The target was the POTRA domain of cell division protein FtsQ from Xanthomonas campestris pv. campestris.

Target sequence: WPLARLRVSGDFKRVPAEELRAVVLPYARSGFFAVKLQDAQDAIARLPWVESAQVRKRWPDVLEVHVVEH

Starting nanobody, numbered sequentially along the chain: QVQLQESGGGLVQAGGSLRLSCAASGSTSGIYEMGWYRQAPGKQRELVAAIRSNGSIKYANSVKGRFTISRDNAANTVYLQMNSLKPEDTAVYYCNVVQRINPNEMVFYWGQGTQVTVSS

Backbone model:
């Protein structure tokens, strides 16, 4: 199934959600069953302002991302 | 949640025009950006145009001067007027909507896509 929604939560104090969207977009192109959650989580965690990230999928078409900023 | 309805795609000869529409319905409070991405076979999805609720507009360099984005805020509808179409504009065009649920939560929505084919 295609992923149609990307839900992002966090403080958003330092970095615009645009940068986070850009990092996650390649992984959100995958179907619900094909998406590589750990790779997406690792990519987000490499951002300088990110302390931690959790990536989950929610049936039928949602990729959920929670970000903790430094 | 937001539902997206895309329309306006099709087949056109090079130099022709098409107008894409995307209507957002449902829980539309907090929508602050609407726009279009496209994906050609074997290529990555790329931004085409976006318009924010404050009126700021962004275009990909490859479409500047040829494409015009506009928005009807009352109808939560975004339009993309595509003029002087080239074969390299051939792609599936996806409506994109950004909604801020609250200061800590945002949702990005993607439509199902509409095919645009430009023949030489």

All structures and binding effects described here were predicted by a model, and none was measured in an experiment.

## Mutant 1: N104R, E105P, V107L, F108E

In the binder's CDR3, Asn104 hydrogen-bonded to target Gly10, Glu105 and Val107 met target Arg7, and Phe108 lay against target Leu6, Val8 and Arg21. Compared with the starting design, these swaps produced far looser predicted binding and were dropped. The model could not place the mutant reliably, and no single swap could be blamed.

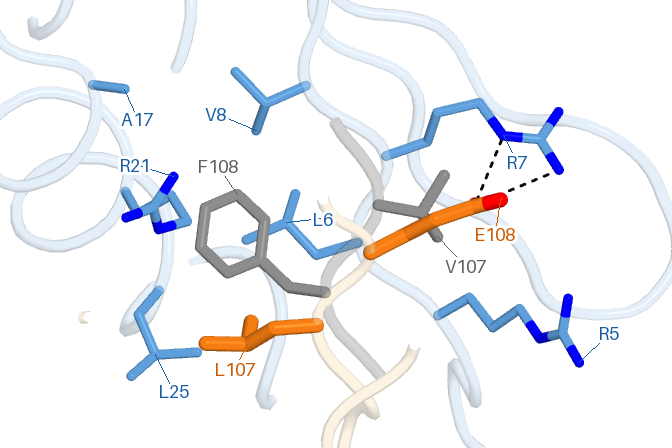
F108E and V107L with target Arg5, Leu6, Arg7, Val8 and Arg21, showing old side chains in gray, new ones in orange and target residues in blue. Each close-up shows one of several predicted models, with close polar atoms joined by dashes; only those that persist from model to model count as bonds in the text.

## Mutant 2: T28I

Binder Thr28, in CDR1, had no lasting contact with the target. Once T28I was made, the predicted interaction was essentially preserved, and the swap was not kept. Isoleucine did not engage the target either.

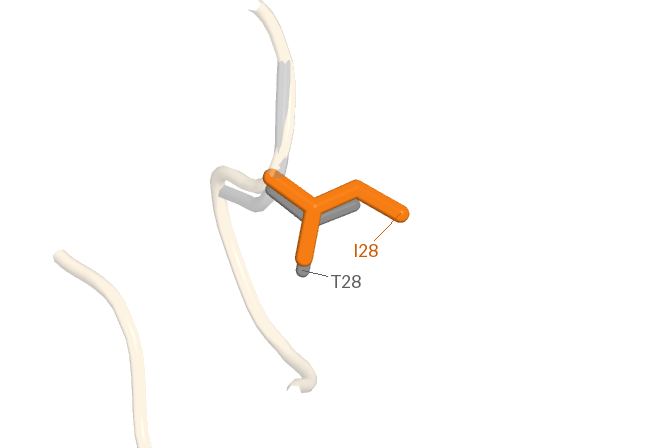
T28I, with no target residue near enough to show.

## Mutant 3: V98D

Binder Val98, in CDR3, only grazed target Arg21. The V98D mutant was predicted to be far better able to bind, and it became the working design. Asp98 formed a salt bridge with that arginine, the likely source of the gain. Elsewhere, binder Tyr32 reached target Glu18 and binder Trp110 reached target Leu3, while the binder lost its links from Glu33 and Asn96 to target Arg21 and from Arg52 to target Glu18.

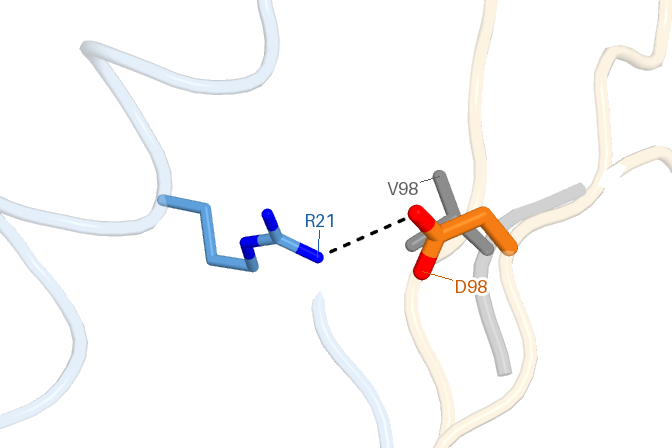
V98D with target Arg21.

## Mutant 4: E105Q

Binder Glu105 rested against target Arg7 and formed a salt bridge with it. Per the model, E105Q probably impaired recognition of the target, so glutamate stayed. Glutamine only brushed target Val8, Ser9 and Phe12. Since it is similar in size but neutral, the lost charge pair was the likely cause, and restored salt bridges from binder Glu33 and Arg52 did not compensate.

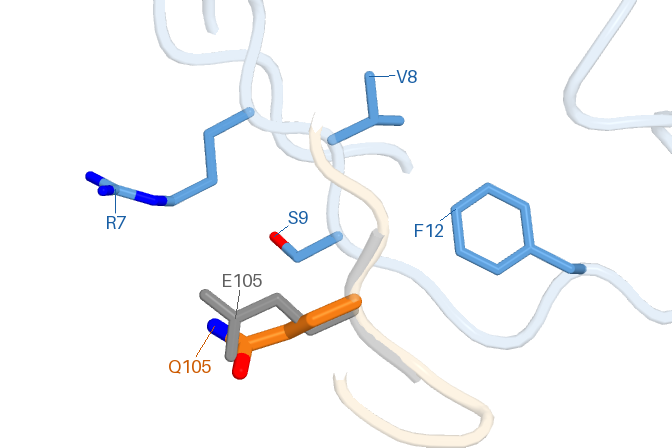
E105Q with target Arg7, Val8, Ser9 and Phe12.

## Mutant 5: D98W

Binder Asp98 was paired with target Arg21. Basically, D98W pushed predicted binding downward, and it was discarded. Tryptophan spread across target Ala17, Glu18 and Arg21, but covering more of this helix apparently counted for less than offering the arginine a nearby negative charge.

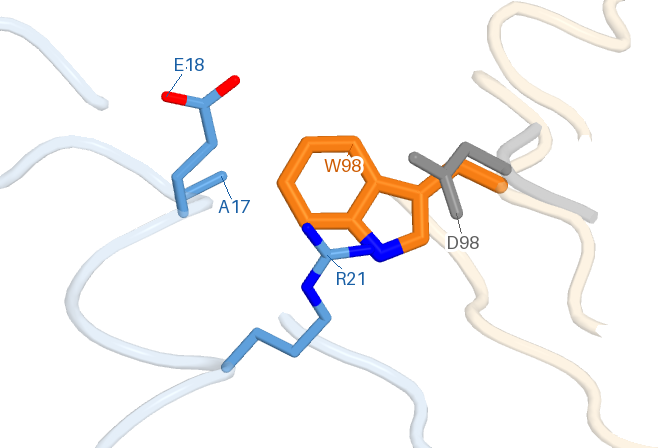
D98W with target Ala17, Glu18 and Arg21.

## Mutant 6: P103T

Binder Pro103, in CDR3, lightly touched the target loop at Gly10, Asp11 and Phe12. Compared with the working design, P103T produced looser predicted binding and was left behind. Threonine still skimmed target Gly10 and Phe12, so the contacts explained little. Proline's rigid ring may have helped hold CDR3 in shape.

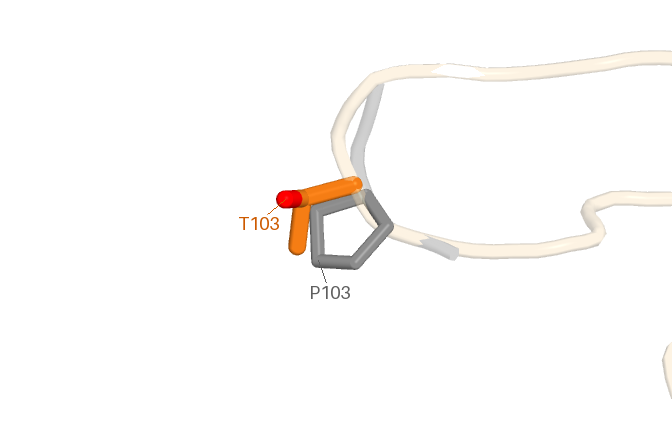
P103T, with no target residue close enough to draw.

## Mutant 7: Y32M, I101P, V107I, F108D

Binder Tyr32, in CDR1, hydrogen-bonded to target Glu18. In CDR3, Ile101 had no stable contact, Val107 leaned on target Arg7, and Phe108 covered target Leu6, Val8, Ala17 and Arg21. Once these swaps were made, the predicted interaction was strengthened, and all four joined Asp98 in the working design.

Binder Asp108 retained the backbone hydrogen bond to target Leu6 and added a salt bridge to target Arg21, while binder Ile107 spanned target Arg5 and Arg7. The new Met32 and Pro101 made no lasting contact. Binder Glu33 also regained target Arg21, and framework Arg45 bonded to target Leu3 and Arg29. The new charge pair and wider packing were plausible contributors, but their effects could not be separated.

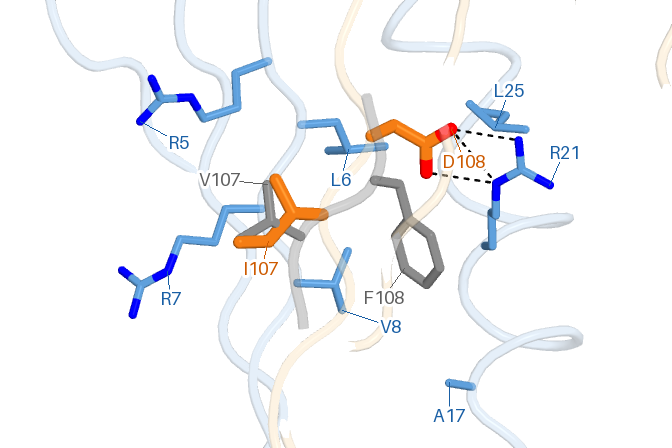
F108D and V107I with target Arg5, Leu6, Arg7, Val8 and Arg21.

## Mutant 8: D98I, N104R, E105V, M106E

Binder Asp98 and Glu105 formed salt bridges with target Arg21 and Arg7, respectively, and binder Asn104 bonded to target Gly10. Binder Met106 paired with the backbone of target Val8 and nestled against target Val8, Ala17 and Arg21. This mutant was predicted to be much less able to bind and was set aside. No dependable binding arrangement emerged. Removing both salt bridges while putting a charge into a partly nonpolar site may have been too disruptive.

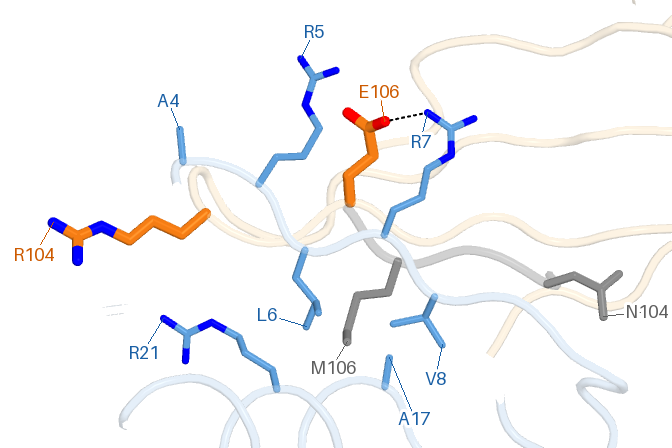
M106E and N104R with target residues including Arg7, Val8, Ala17 and Arg21.

## Mutant 9: N104H

Binder Asn104 hydrogen-bonded to the backbone of target Gly10. Per the model, N104H probably left recognition intact, and the working design did not change. Histidine kept that bonding and added contact with target Asp11, suggesting that backbone pairing mattered more here than extra packing.

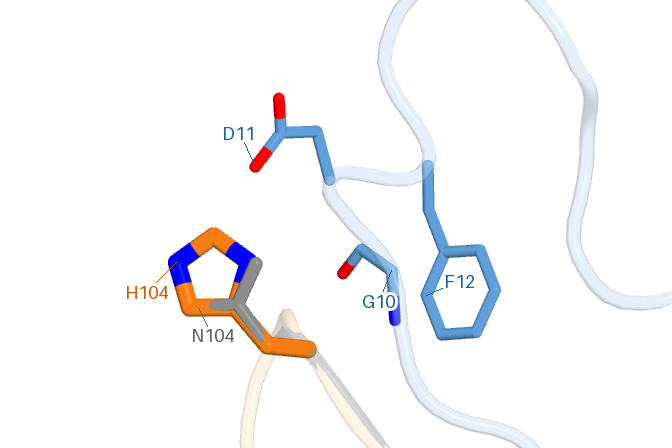
N104H with target Gly10, Asp11 and Phe12.

## Mutant 10: D98V

Binder Asp98 lay against target Arg21 in a salt bridge, and this swap restored the original valine. D98V pushed predicted binding upward and was carried forward.

Valine packed against the arginine. Binder Glu33 lost its bridge to target Arg21, but an unfavorable approach of binder Arg52 to that same positive charge also disappeared. The contrast with mutant 3 probably reflected context: with binder Asp108 now serving the arginine, another aspartate may have been redundant and costly to bury.

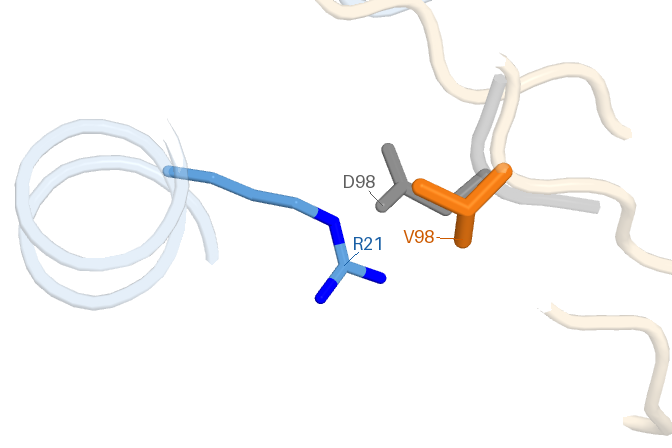
D98V with target Arg21.

## Mutant 11: R52K, N96S, N104D, M106I

Binder Arg52, in CDR2, formed a salt bridge with target Glu18. In CDR3, Asn96 grazed target Arg21, Asn104 bonded to target Gly10, and Met106 sat among target Val8, Ala17, Glu18 and Arg21. Compared with the working design, these swaps produced roughly equivalent predicted binding and were not adopted.

In the binder, Ile106 reproduced the methionine's contacts and Asp104 kept the backbone pairing, while Lys52 and Ser96 disengaged. The bridge to target Glu18 seemed dispensable, although new packing of binder Arg100 against target Ala17 may have offset its loss.

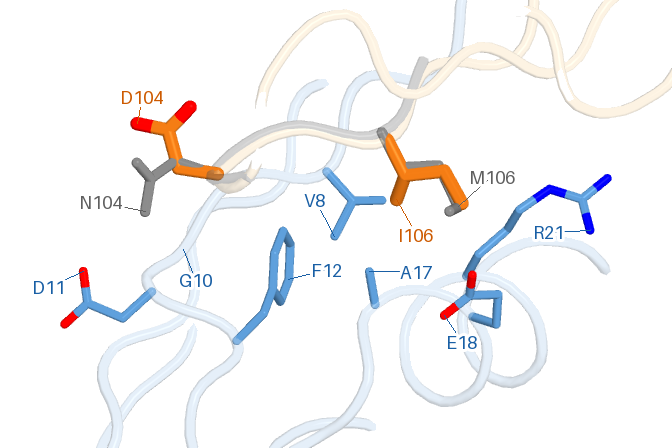
M106I and N104D with target Val8, Gly10, Ala17, Glu18 and Arg21.

## Mutant 12: E105W

Binder Glu105 still held target Arg7 through packing and charge. Once E105W was made, the predicted interaction was severely undermined, and the swap was rejected. The binder adopted a different pose, with tryptophan against target Leu6, Val8, Ala17 and Arg21. This suggested that the charge pair had helped align CDR3, a job the large, neutral ring could not do.

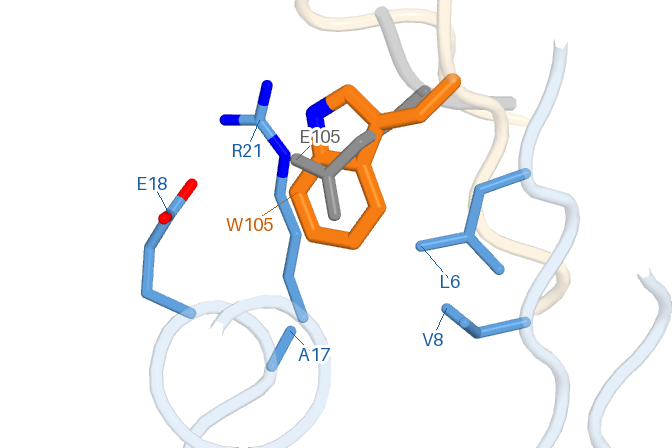
E105W with target Leu6, Val8, Ala17, Glu18 and Arg21, the old binder superimposed on the new pose.

## Mutant 13: M32R

Binder Met32 made only glancing contact with target Glu18. The M32R mutant was predicted to be about as able to bind as the working design, which kept methionine. Arginine found no steady partner despite the nearby acid, and binder Arg52 lost its bridge to target Glu18, again suggesting that this pairing contributed little.

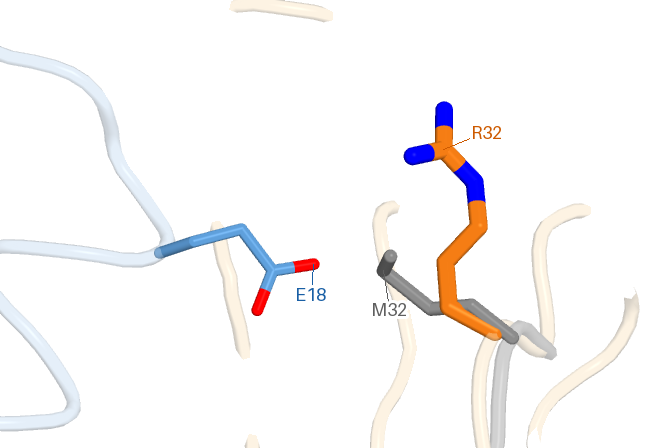
M32R with target Glu18.

## Mutant 14: R100M

Binder Arg100, in CDR3, brushed target Phe12 and Ala17. Per the model, R100M probably impaired recognition, so arginine stayed. Methionine settled against target Phe12. In the binder's framework, Tyr37 and Arg45 gained contacts with target Arg21 and Arg29, while Tyr94 and Trp110 lost packing against target Pro2 and Ala4. The binder may have seated less well, but the contacts gave no clear explanation.

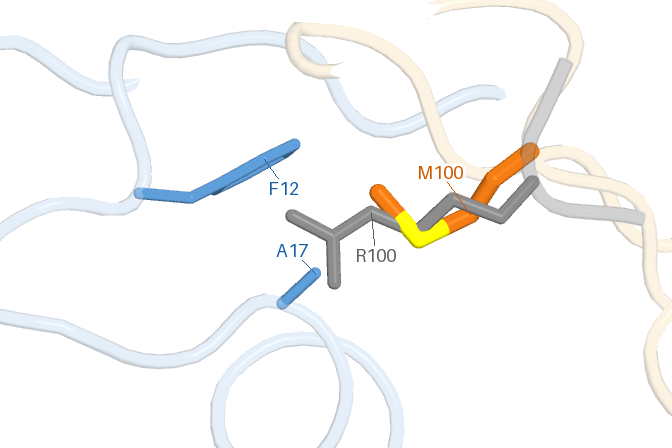
R100M with target Phe12 and Ala17.

## Mutant 15: E33M, R100L, N104D, E105I

Binder Glu33 skimmed target Arg21, and binder Arg100 skimmed target Phe12 and Ala17. Binder Asn104 and Glu105 held target Gly10 and Arg7, respectively. Together, the swaps pushed predicted binding sharply downward, and none was kept. The model found no trustworthy pose. Losing binder Glu105 and Arg100 was a likely cause, since single swaps at each had already hurt.

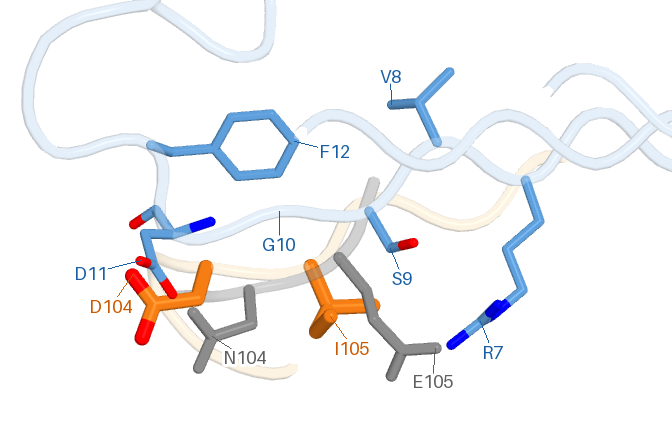
N104D and E105I with target Arg7 through Phe12, the mutant superimposed on the earlier design's pose.

## Mutant 16: D108H

Binder Asp108 paired with the backbone of target Leu6 and formed a salt bridge with target Arg21. Compared with the working design, D108H produced looser predicted binding and was dropped. Histidine kept the backbone bond and lay against target Leu6, Arg21 and Leu25, but lost the salt bridge. Binder Glu33 took up target Arg21, which also came unfavorably near binder Arg52. The target's arginine again seemed best served by an acid in CDR3.

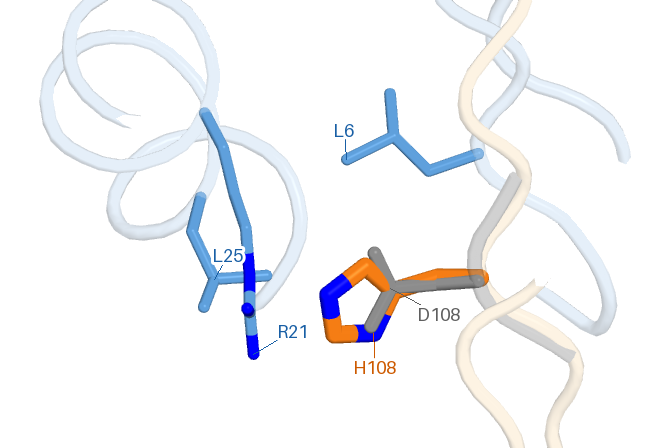
D108H with target Leu6, Arg21 and Leu25.

## The final design

The best design overall was mutant 10, which differed from the start by Y32M, I101P, V107I and F108D. It was predicted to bind far better than the starting nanobody, and its interface was modelled with confidence.

Final sequence: QVQLQESGGGLVQAGGSLRLSCAASGSTSGIMEMGWYRQAPGKQRELVAAIRSNGSIKYANSVKGRFTISRDNAANTVYLQMNSLKPEDTAVYYCNVVQRPNPNEMIDYWGQGTQVTVSS

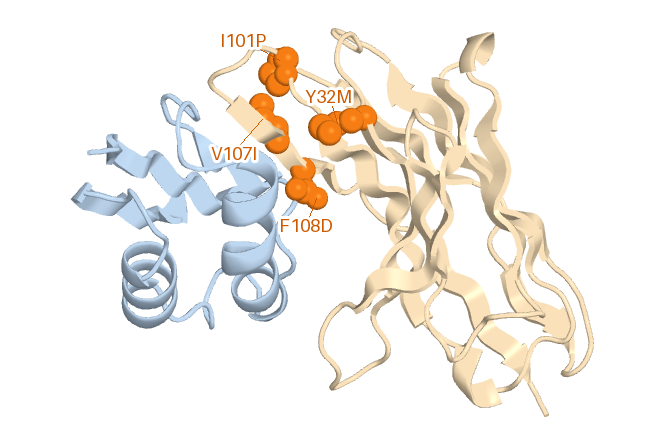
The whole final complex, with the target in pale blue, the binder in pale orange and side chains that differ from the start as orange spheres.

## What this target wants

The predictions favored a binder whose backbone ran alongside the target's strand, with binder positions 104, 106, 108 and 110 hydrogen-bonded to target Gly10, Val8, Leu6 and Ala4, respectively. Along that stretch, they favored glutamate at 105 for target Arg7 and aspartate at 108 for target Arg21. Aspartate at binder position 98 helped while 108 was phenylalanine, but valine did better in the design carrying Asp108.

Nonpolar packing completed the modelled interface. Binder Met106 sat between the target's strand and helix, where isoleucine also appeared to fit. Binder Ile107, Tyr109 and Trp110 rested against target Arg7, Arg5 and Leu25, respectively, although positions 109 and 110 were never varied. Binder positions 28, 32 and 104 tolerated the single swaps tried.

The predictions argued against replacing binder Glu105, since every mutant that did so fared worse, and for keeping binder Arg100 and Pro103 despite their light contacts. Around target Arg21, they disfavored both doubling up the CDR3 aspartates and trading the only one for a bulky ring.